The target is cytosine deaminase: MRRARFWAGGHNQRIQKSSPTLHAEIAALEGAGRQKADVYRTATLYTTLSPCSMCTGAILLYKIPRVVVGENVNFKGDEDLLRDRGVEVIIVDDQDCKDLMRRFIEERPEEWNEDIGEAA

The starting design is a 91-residue minibinder: DELEEEYGYYGNRMGLMPPLPPESVSKEDADLLRVKVIKFLAALLIQPEKEKEKIMKIIMNKIEKVKKKYKDEKEQMKEIIKAFEEIIKEL

Every structure and outcome here comes from a model's prediction, and none from an experiment.

At the site, binder residues 13 to 20 thread through the target, making backbone hydrogen bonds with its Ala8, Gly10 and Asn12 on one side and Thr42, Thr44, Tyr46 and Thr48 on the other. The binder's first helix covers target Tyr46 and Val68, while its other helices gather around target Trp7. Each variant is compared with the template, the best design so far.

## Variant 1: V37E

We begin in the binder's first helix, where Val37 rests on target Tyr46. With V37E, the design comes out behind in the prediction. The glutamate finds no lasting partner, the binder shifts, and several backbone hydrogen bonds disappear. A charge probably suits this aromatic surface poorly.

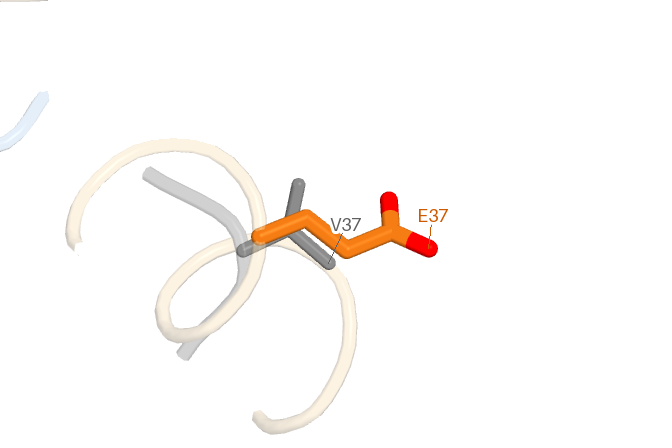
V37E with the old binder overlaid on the new pose: old side chains are gray, new ones orange and target residues blue, though none is near enough to draw here. Throughout, dashed lines are the polar contacts of just the one model drawn; only those that persist from model to model count as bonds in the text.

## Variant 2: I38S

Next door, binder Ile38 reaches target Tyr46, Val68, Gly70, Val92 and Asp94. I38S comes out far behind in the prediction. Serine keeps only Val92, so the likely cost is a largely hydrophobic patch left uncovered.

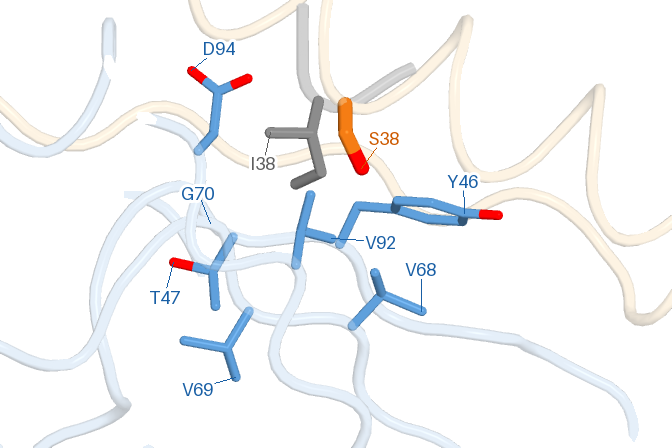
I38S beside target Tyr46, Val68, Gly70, Val92 and Asp94.

## Variant 3: E5Y/G15A/K67Y

In the binder, Glu5 has no regular target contact, Gly15 pairs its backbone with target Gly10, and Lys67 grazes target Arg3 and Trp7. The prediction puts this variant ahead, and it becomes the template.

Tyr5 still has no partner. Ala15 keeps the pairing and adds packing against target Ala24 and Thr47, while Tyr67 lies against target Arg5 and Trp7, hydrogen bonding to the latter. Filling a small gap and covering the tryptophan could both help, but we cannot divide the credit.

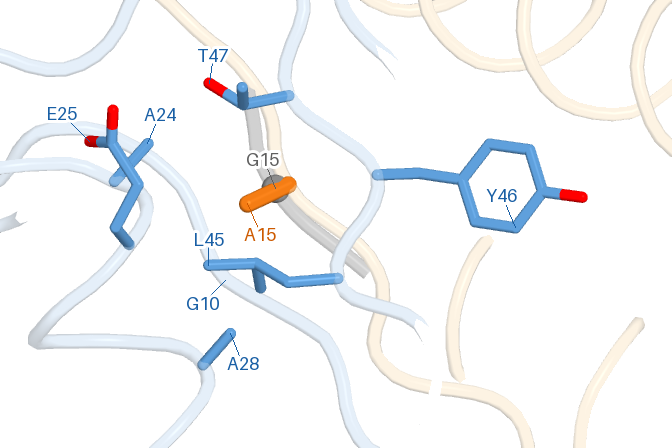
G15A among target Gly10, Ala24 and Thr47.

## Variant 4: N12H/R34Y

Binder Asn12 hydrogen bonds to the target's own Asn12. Binder Arg34 lies across target Tyr46, Val68, Ile90 and Val92, close to the positive Arg66. Together the mutations come out ahead in the prediction, and we carry both forward.

His12 packs against target Asn12, Met101 and Phe104. Tyr34 retains most of the old packing and hydrogen bonds to Arg66. Broader packing, relief of charge repulsion, or both may explain the gain.

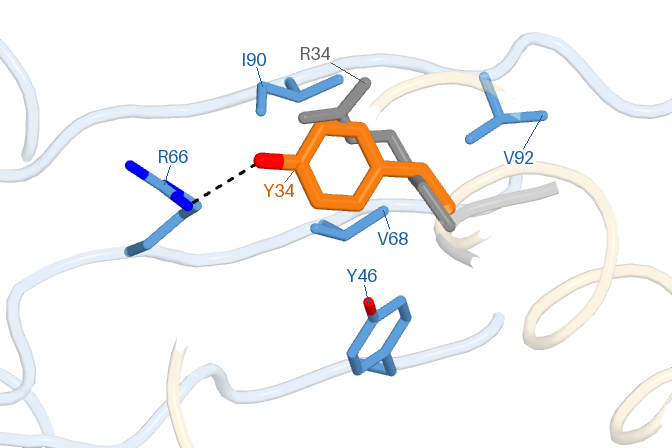
R34Y with target Tyr46, Arg66, Val68 and Ile90.

## Variant 5: I46Q/K52I/Y67R

Here binder Ile46 sits on target Leu100, Lys52 brushes target His11, and Tyr67 hydrogen bonds to target Trp7. In the prediction, this combination comes out far behind. Gln46 trades Leu100 for a hydrogen bond to target Arg103, and neither Ile52 nor Arg67 holds a contact. Giving up Leu100 and Trp7 is a plausible cause.

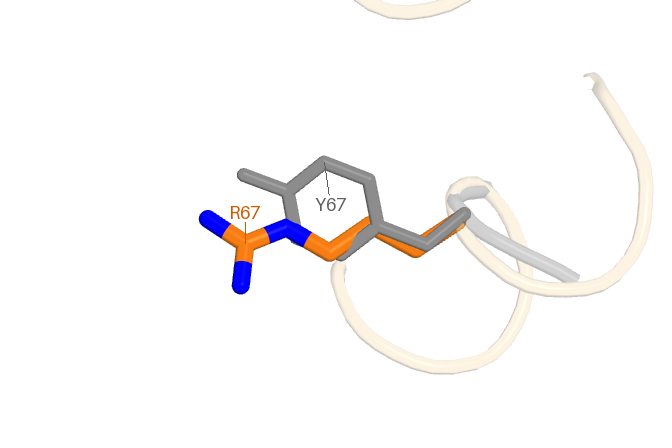
Y67R with the old binder overlaid on the new pose and no target residue close enough to show.

## Variant 6: R13S

Binder Arg13 pairs its backbone with target Asn12, touches target His23 and Leu49, and forms a salt bridge with target Asp115. R13S comes out ahead in the prediction and is our new template.

Serine keeps only the backbone pairing, but binder His12 now hydrogen bonds to Asp115. Perhaps removing the long arginine lets its neighbor settle in. A salt bridge in a model need not be worth keeping.

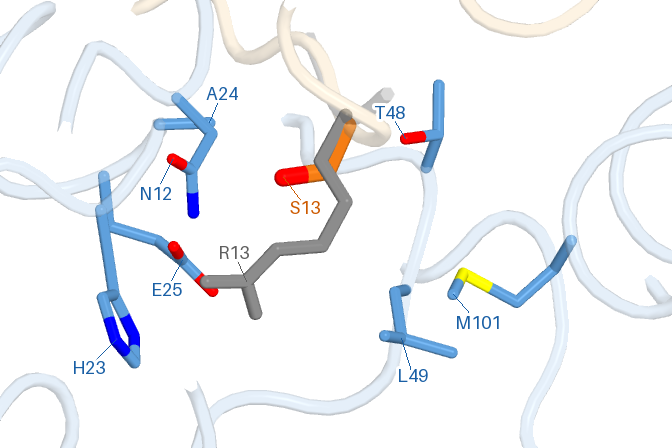
R13S near target Asn12, His23 and Leu49.

## Variant 7: H12D/M14H/L41S

Binder His12 now touches target Asn12, Met101, Phe104, Trp112 and Asp115. Met14 packs on target Gly10 and His11 and bonds to Thr48 through its backbone, while Leu41 covers target Tyr46 and Thr48. This variant comes out behind in the prediction.

His14 preserves the methionine's contacts. However, Asp12 puts a negative charge beside Asp115, and Ser41 hardly reaches Thr48. Repulsion and lost packing are both suspects.

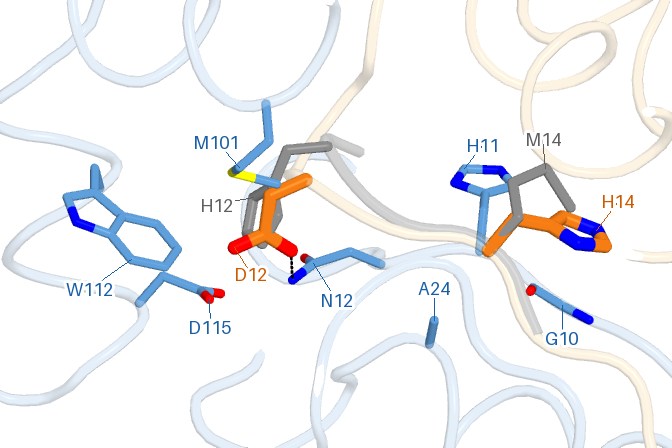
H12D/M14H with target Gly10, His11, Asn12, Met101, Trp112 and Asp115.

## Variant 8: M14F

Now binder Met14, against target Gly10, His11 and Thr48, changes alone. The prediction has M14F level with the template, which stays. Phenylalanine makes the same packing and backbone bonds, suggesting room for a ring but no reward for it.

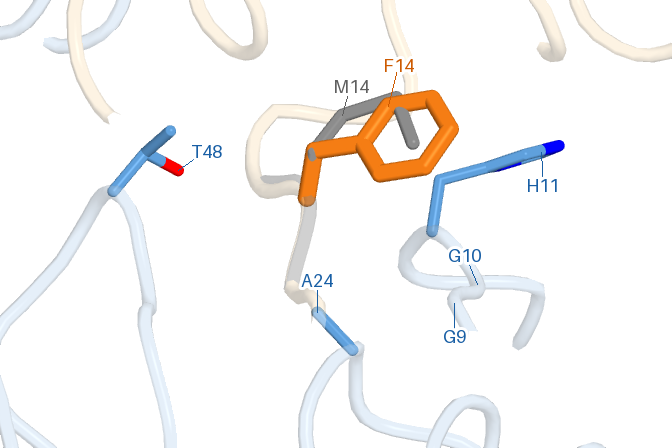
M14F beside target Gly10, His11 and Thr48.

## Variant 9: P18G/L20F

Binder Pro18 touches target Trp7 and Tyr46, and Leu20 touches target Thr42, Ala43, Pro65 and Arg66. The pair comes out about even in the prediction and is not kept. Gly18 loses the proline's packing, while Phe20 retains most of the leucine's. Their backbone bonds to target Thr44 and Thr42 survive, which may be what matters here.

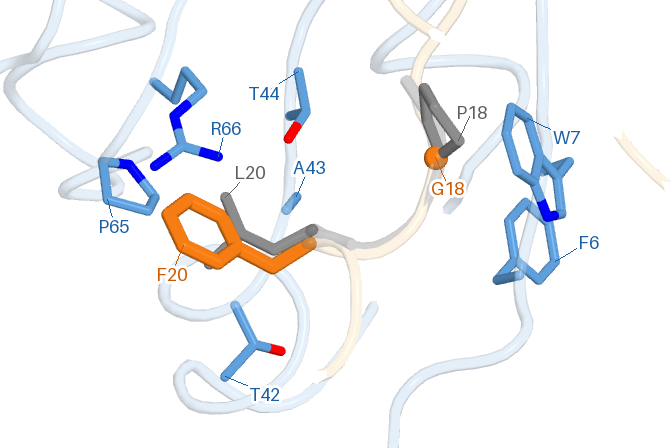
P18G/L20F with target Trp7, Thr42, Thr44, Pro65 and Arg66.

## Variant 10: A15N/P21Q/M60Q

Binder Ala15 pairs with target Gly10 and fits against Ala24 and Thr47. Pro21 only skims target Thr44 and Arg66, as Met60 does target Ala4, Arg5 and Trp7. The prediction places this variant behind.

The binder shifts, leaving Asn15 and Gln60 on Trp7 and Gln21 faintly touching target Arg3. Binder His12 loses packing too. Asparagine may be too large or polar for the alanine's niche, though it is not tested alone.

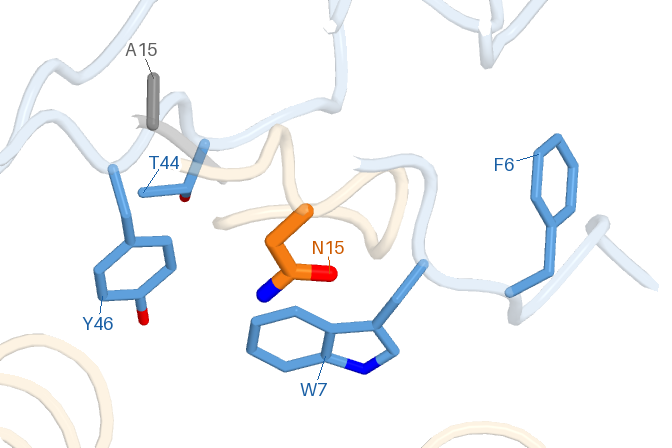
A15N near target Phe6, Trp7, Thr44 and Tyr46, with the old binder overlaid on the new pose.

## Variant 11: K52L

Binder Lys52 leans on target His11. With K52L, the prediction scarcely changes, and the template stands. Leucine makes the same contact, so the charge seems dispensable. That hints that the other mutations drove variant 5's decline, although it had isoleucine here.

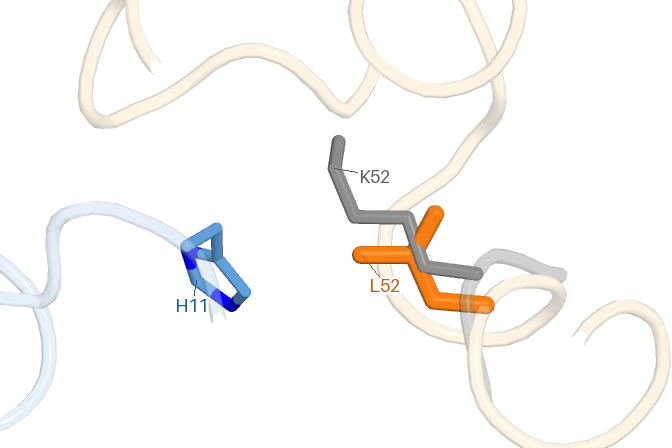
K52L next to target His11.

## Variant 12: V35A/I38L

Binder Val35 just reaches target Val92, and Ile38 occupies the patch around target Tyr46, Val68 and Val92. This variant ties with the template in the prediction, so we leave it aside. Ala35 remains marginal, while Leu38 packs on target Tyr46, Thr48, Val69, Gly70 and Val92. Set beside the serine result, this suggests that position 38 needs hydrophobic bulk, with some freedom of shape.

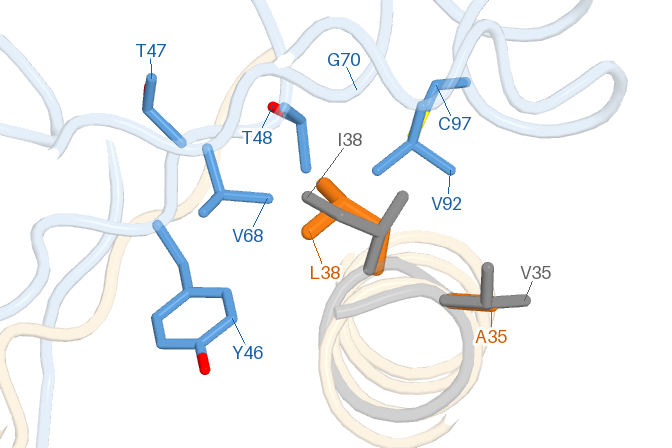
V35A/I38L with target Tyr46, Thr48, Val68, Gly70 and Val92.

## Variant 13: G11N/P18Q

Binder Gly11 lightly touches target His11, Asn12 and Gln16, while Pro18 sits against target Trp7 and Tyr46. The result is neither ahead nor behind in the prediction, and the template is unchanged. Asn11 gains a hydrogen bond to His11, and Gln18 gains one to Tyr46. Packing lost elsewhere, including that of binder Ile38 on Tyr46, may offset them.

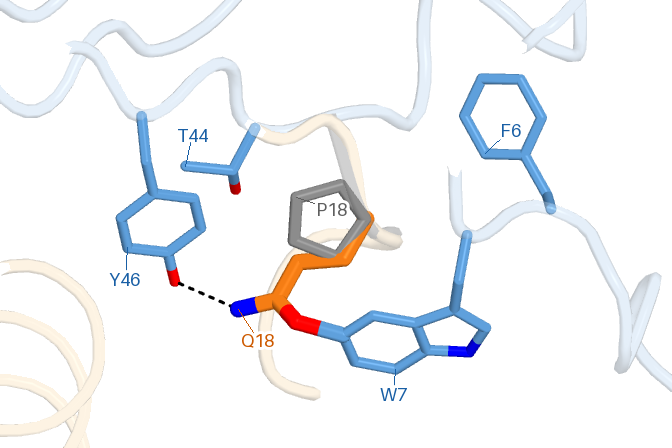
P18Q with target Phe6, Trp7, Thr44 and Tyr46.

## Variant 14: M14L/L20Y

Binder Met14 is tied through its backbone to target Thr48, and Leu20 likewise to target Thr42. This pair comes out behind in the prediction. The binder slides, putting Leu14 against target Ala28, Leu29 and Leu45, with Tyr20 bonding to target Thr44 and Arg66. The displacement probably accounts for the decline, but since both positions tolerate phenylalanine, the contacts do not reveal its trigger.

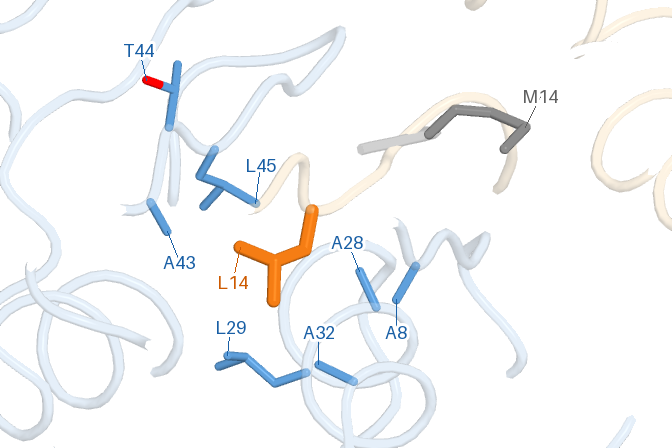
M14L near target Ala28, Leu29 and Leu45, with the old binder overlaid on the new pose.

## Variant 15: M14Q/L45F/E49D

Binder Met14 packs on target Gly10 and His11, Leu45 on target Thr48, and Glu49 on His11. Behind the template is where the prediction puts this trio. Gln14 keeps its backbone bonds but leaves Gly10, Phe45 turns to target Leu100 and Met101, and Asp49 bonds to target Gln16. The new contacts apparently fail to make up for the old, with no single mutation clearly responsible.

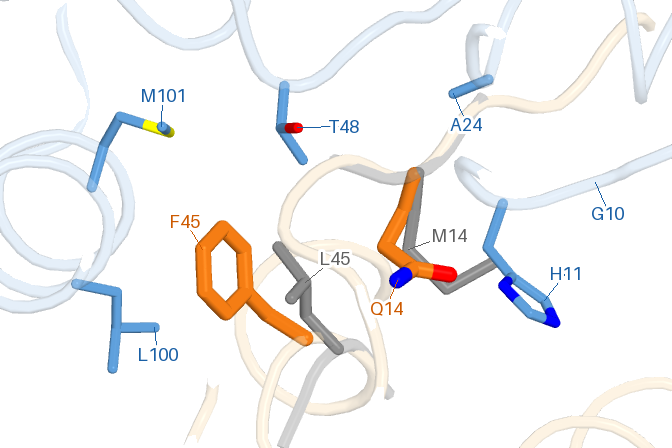
M14Q/L45F with target Gly10, His11, Thr48, Leu100 and Met101.

## Variant 16: L16F/E49Q

Binder Leu16 packs on target Trp7 and pairs its backbone with Tyr46, while Glu49 touches target His11. The variant comes out behind in the prediction. Phe16 keeps those contacts and adds target Ala8, and Gln49 moves to target Gln16. The contacts offer no clear explanation, though leaving His11 is a feature shared with variant 15.

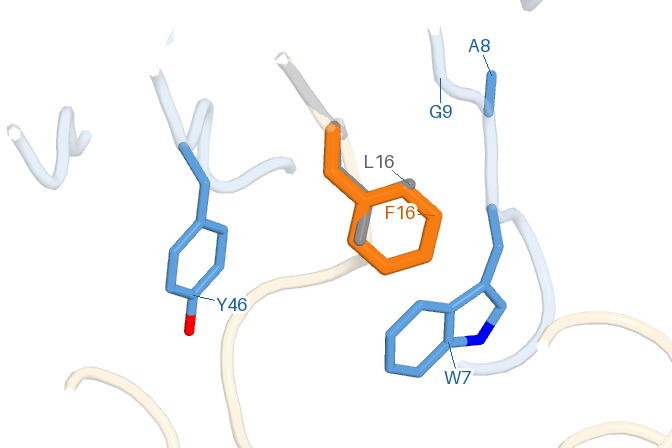
L16F beside target Trp7, Ala8, Gly9 and Tyr46.

## What the target wants

The best design is variant 6, which carries E5Y/N12H/R13S/G15A/R34Y/K67Y and comes out far ahead of the start, with a confidently predicted interface.

Its sequence is: DELEYEYGYYGHSMALMPPLPPESVSKEDADLLYVKVIKFLAALLIQPEKEKEKIMKIIMNKIEKVYKKYKDEKEQMKEIIKAFEEIIKEL

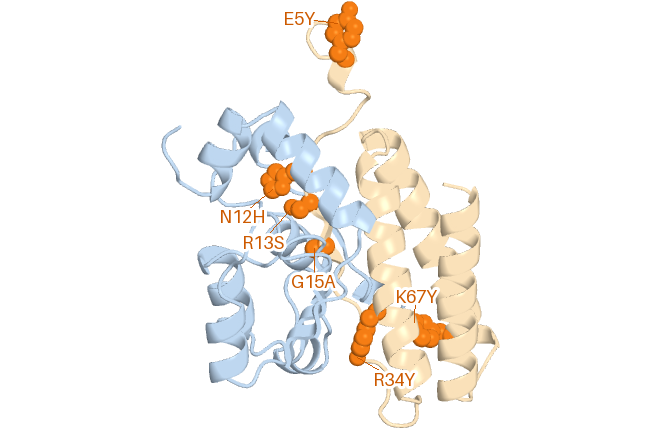
The final complex, with the target pale blue, the binder pale orange and the side chains changed from the start as orange spheres.

The predictions favor a binder that keeps residues 13 to 20 paired with the target's backbone. Along that stretch they favor small side chains, serine at 13 and alanine at 15, with methionine or phenylalanine at 14. Position 18 is permissive. Histidine at 12 appears to suit target Met101, Phe104 and Asp115.

On the binder's first helix, they favor hydrophobic cover for the surface around target Tyr46: valine at 37, isoleucine or leucine at 38, and probably leucine at 41. Tyrosine at 34 near target Arg66, isoleucine at 46 on target Leu100, and tyrosine at 67 against target Trp7 also look favorable, although those positions change only in combinations.

The clearest things to avoid are glutamate at 37 and serine at 38. More tentatively, the predictions disfavor like charges beside target Arg66 or Asp115, a larger polar residue at 15, and trading established packing for an extra hydrogen bond.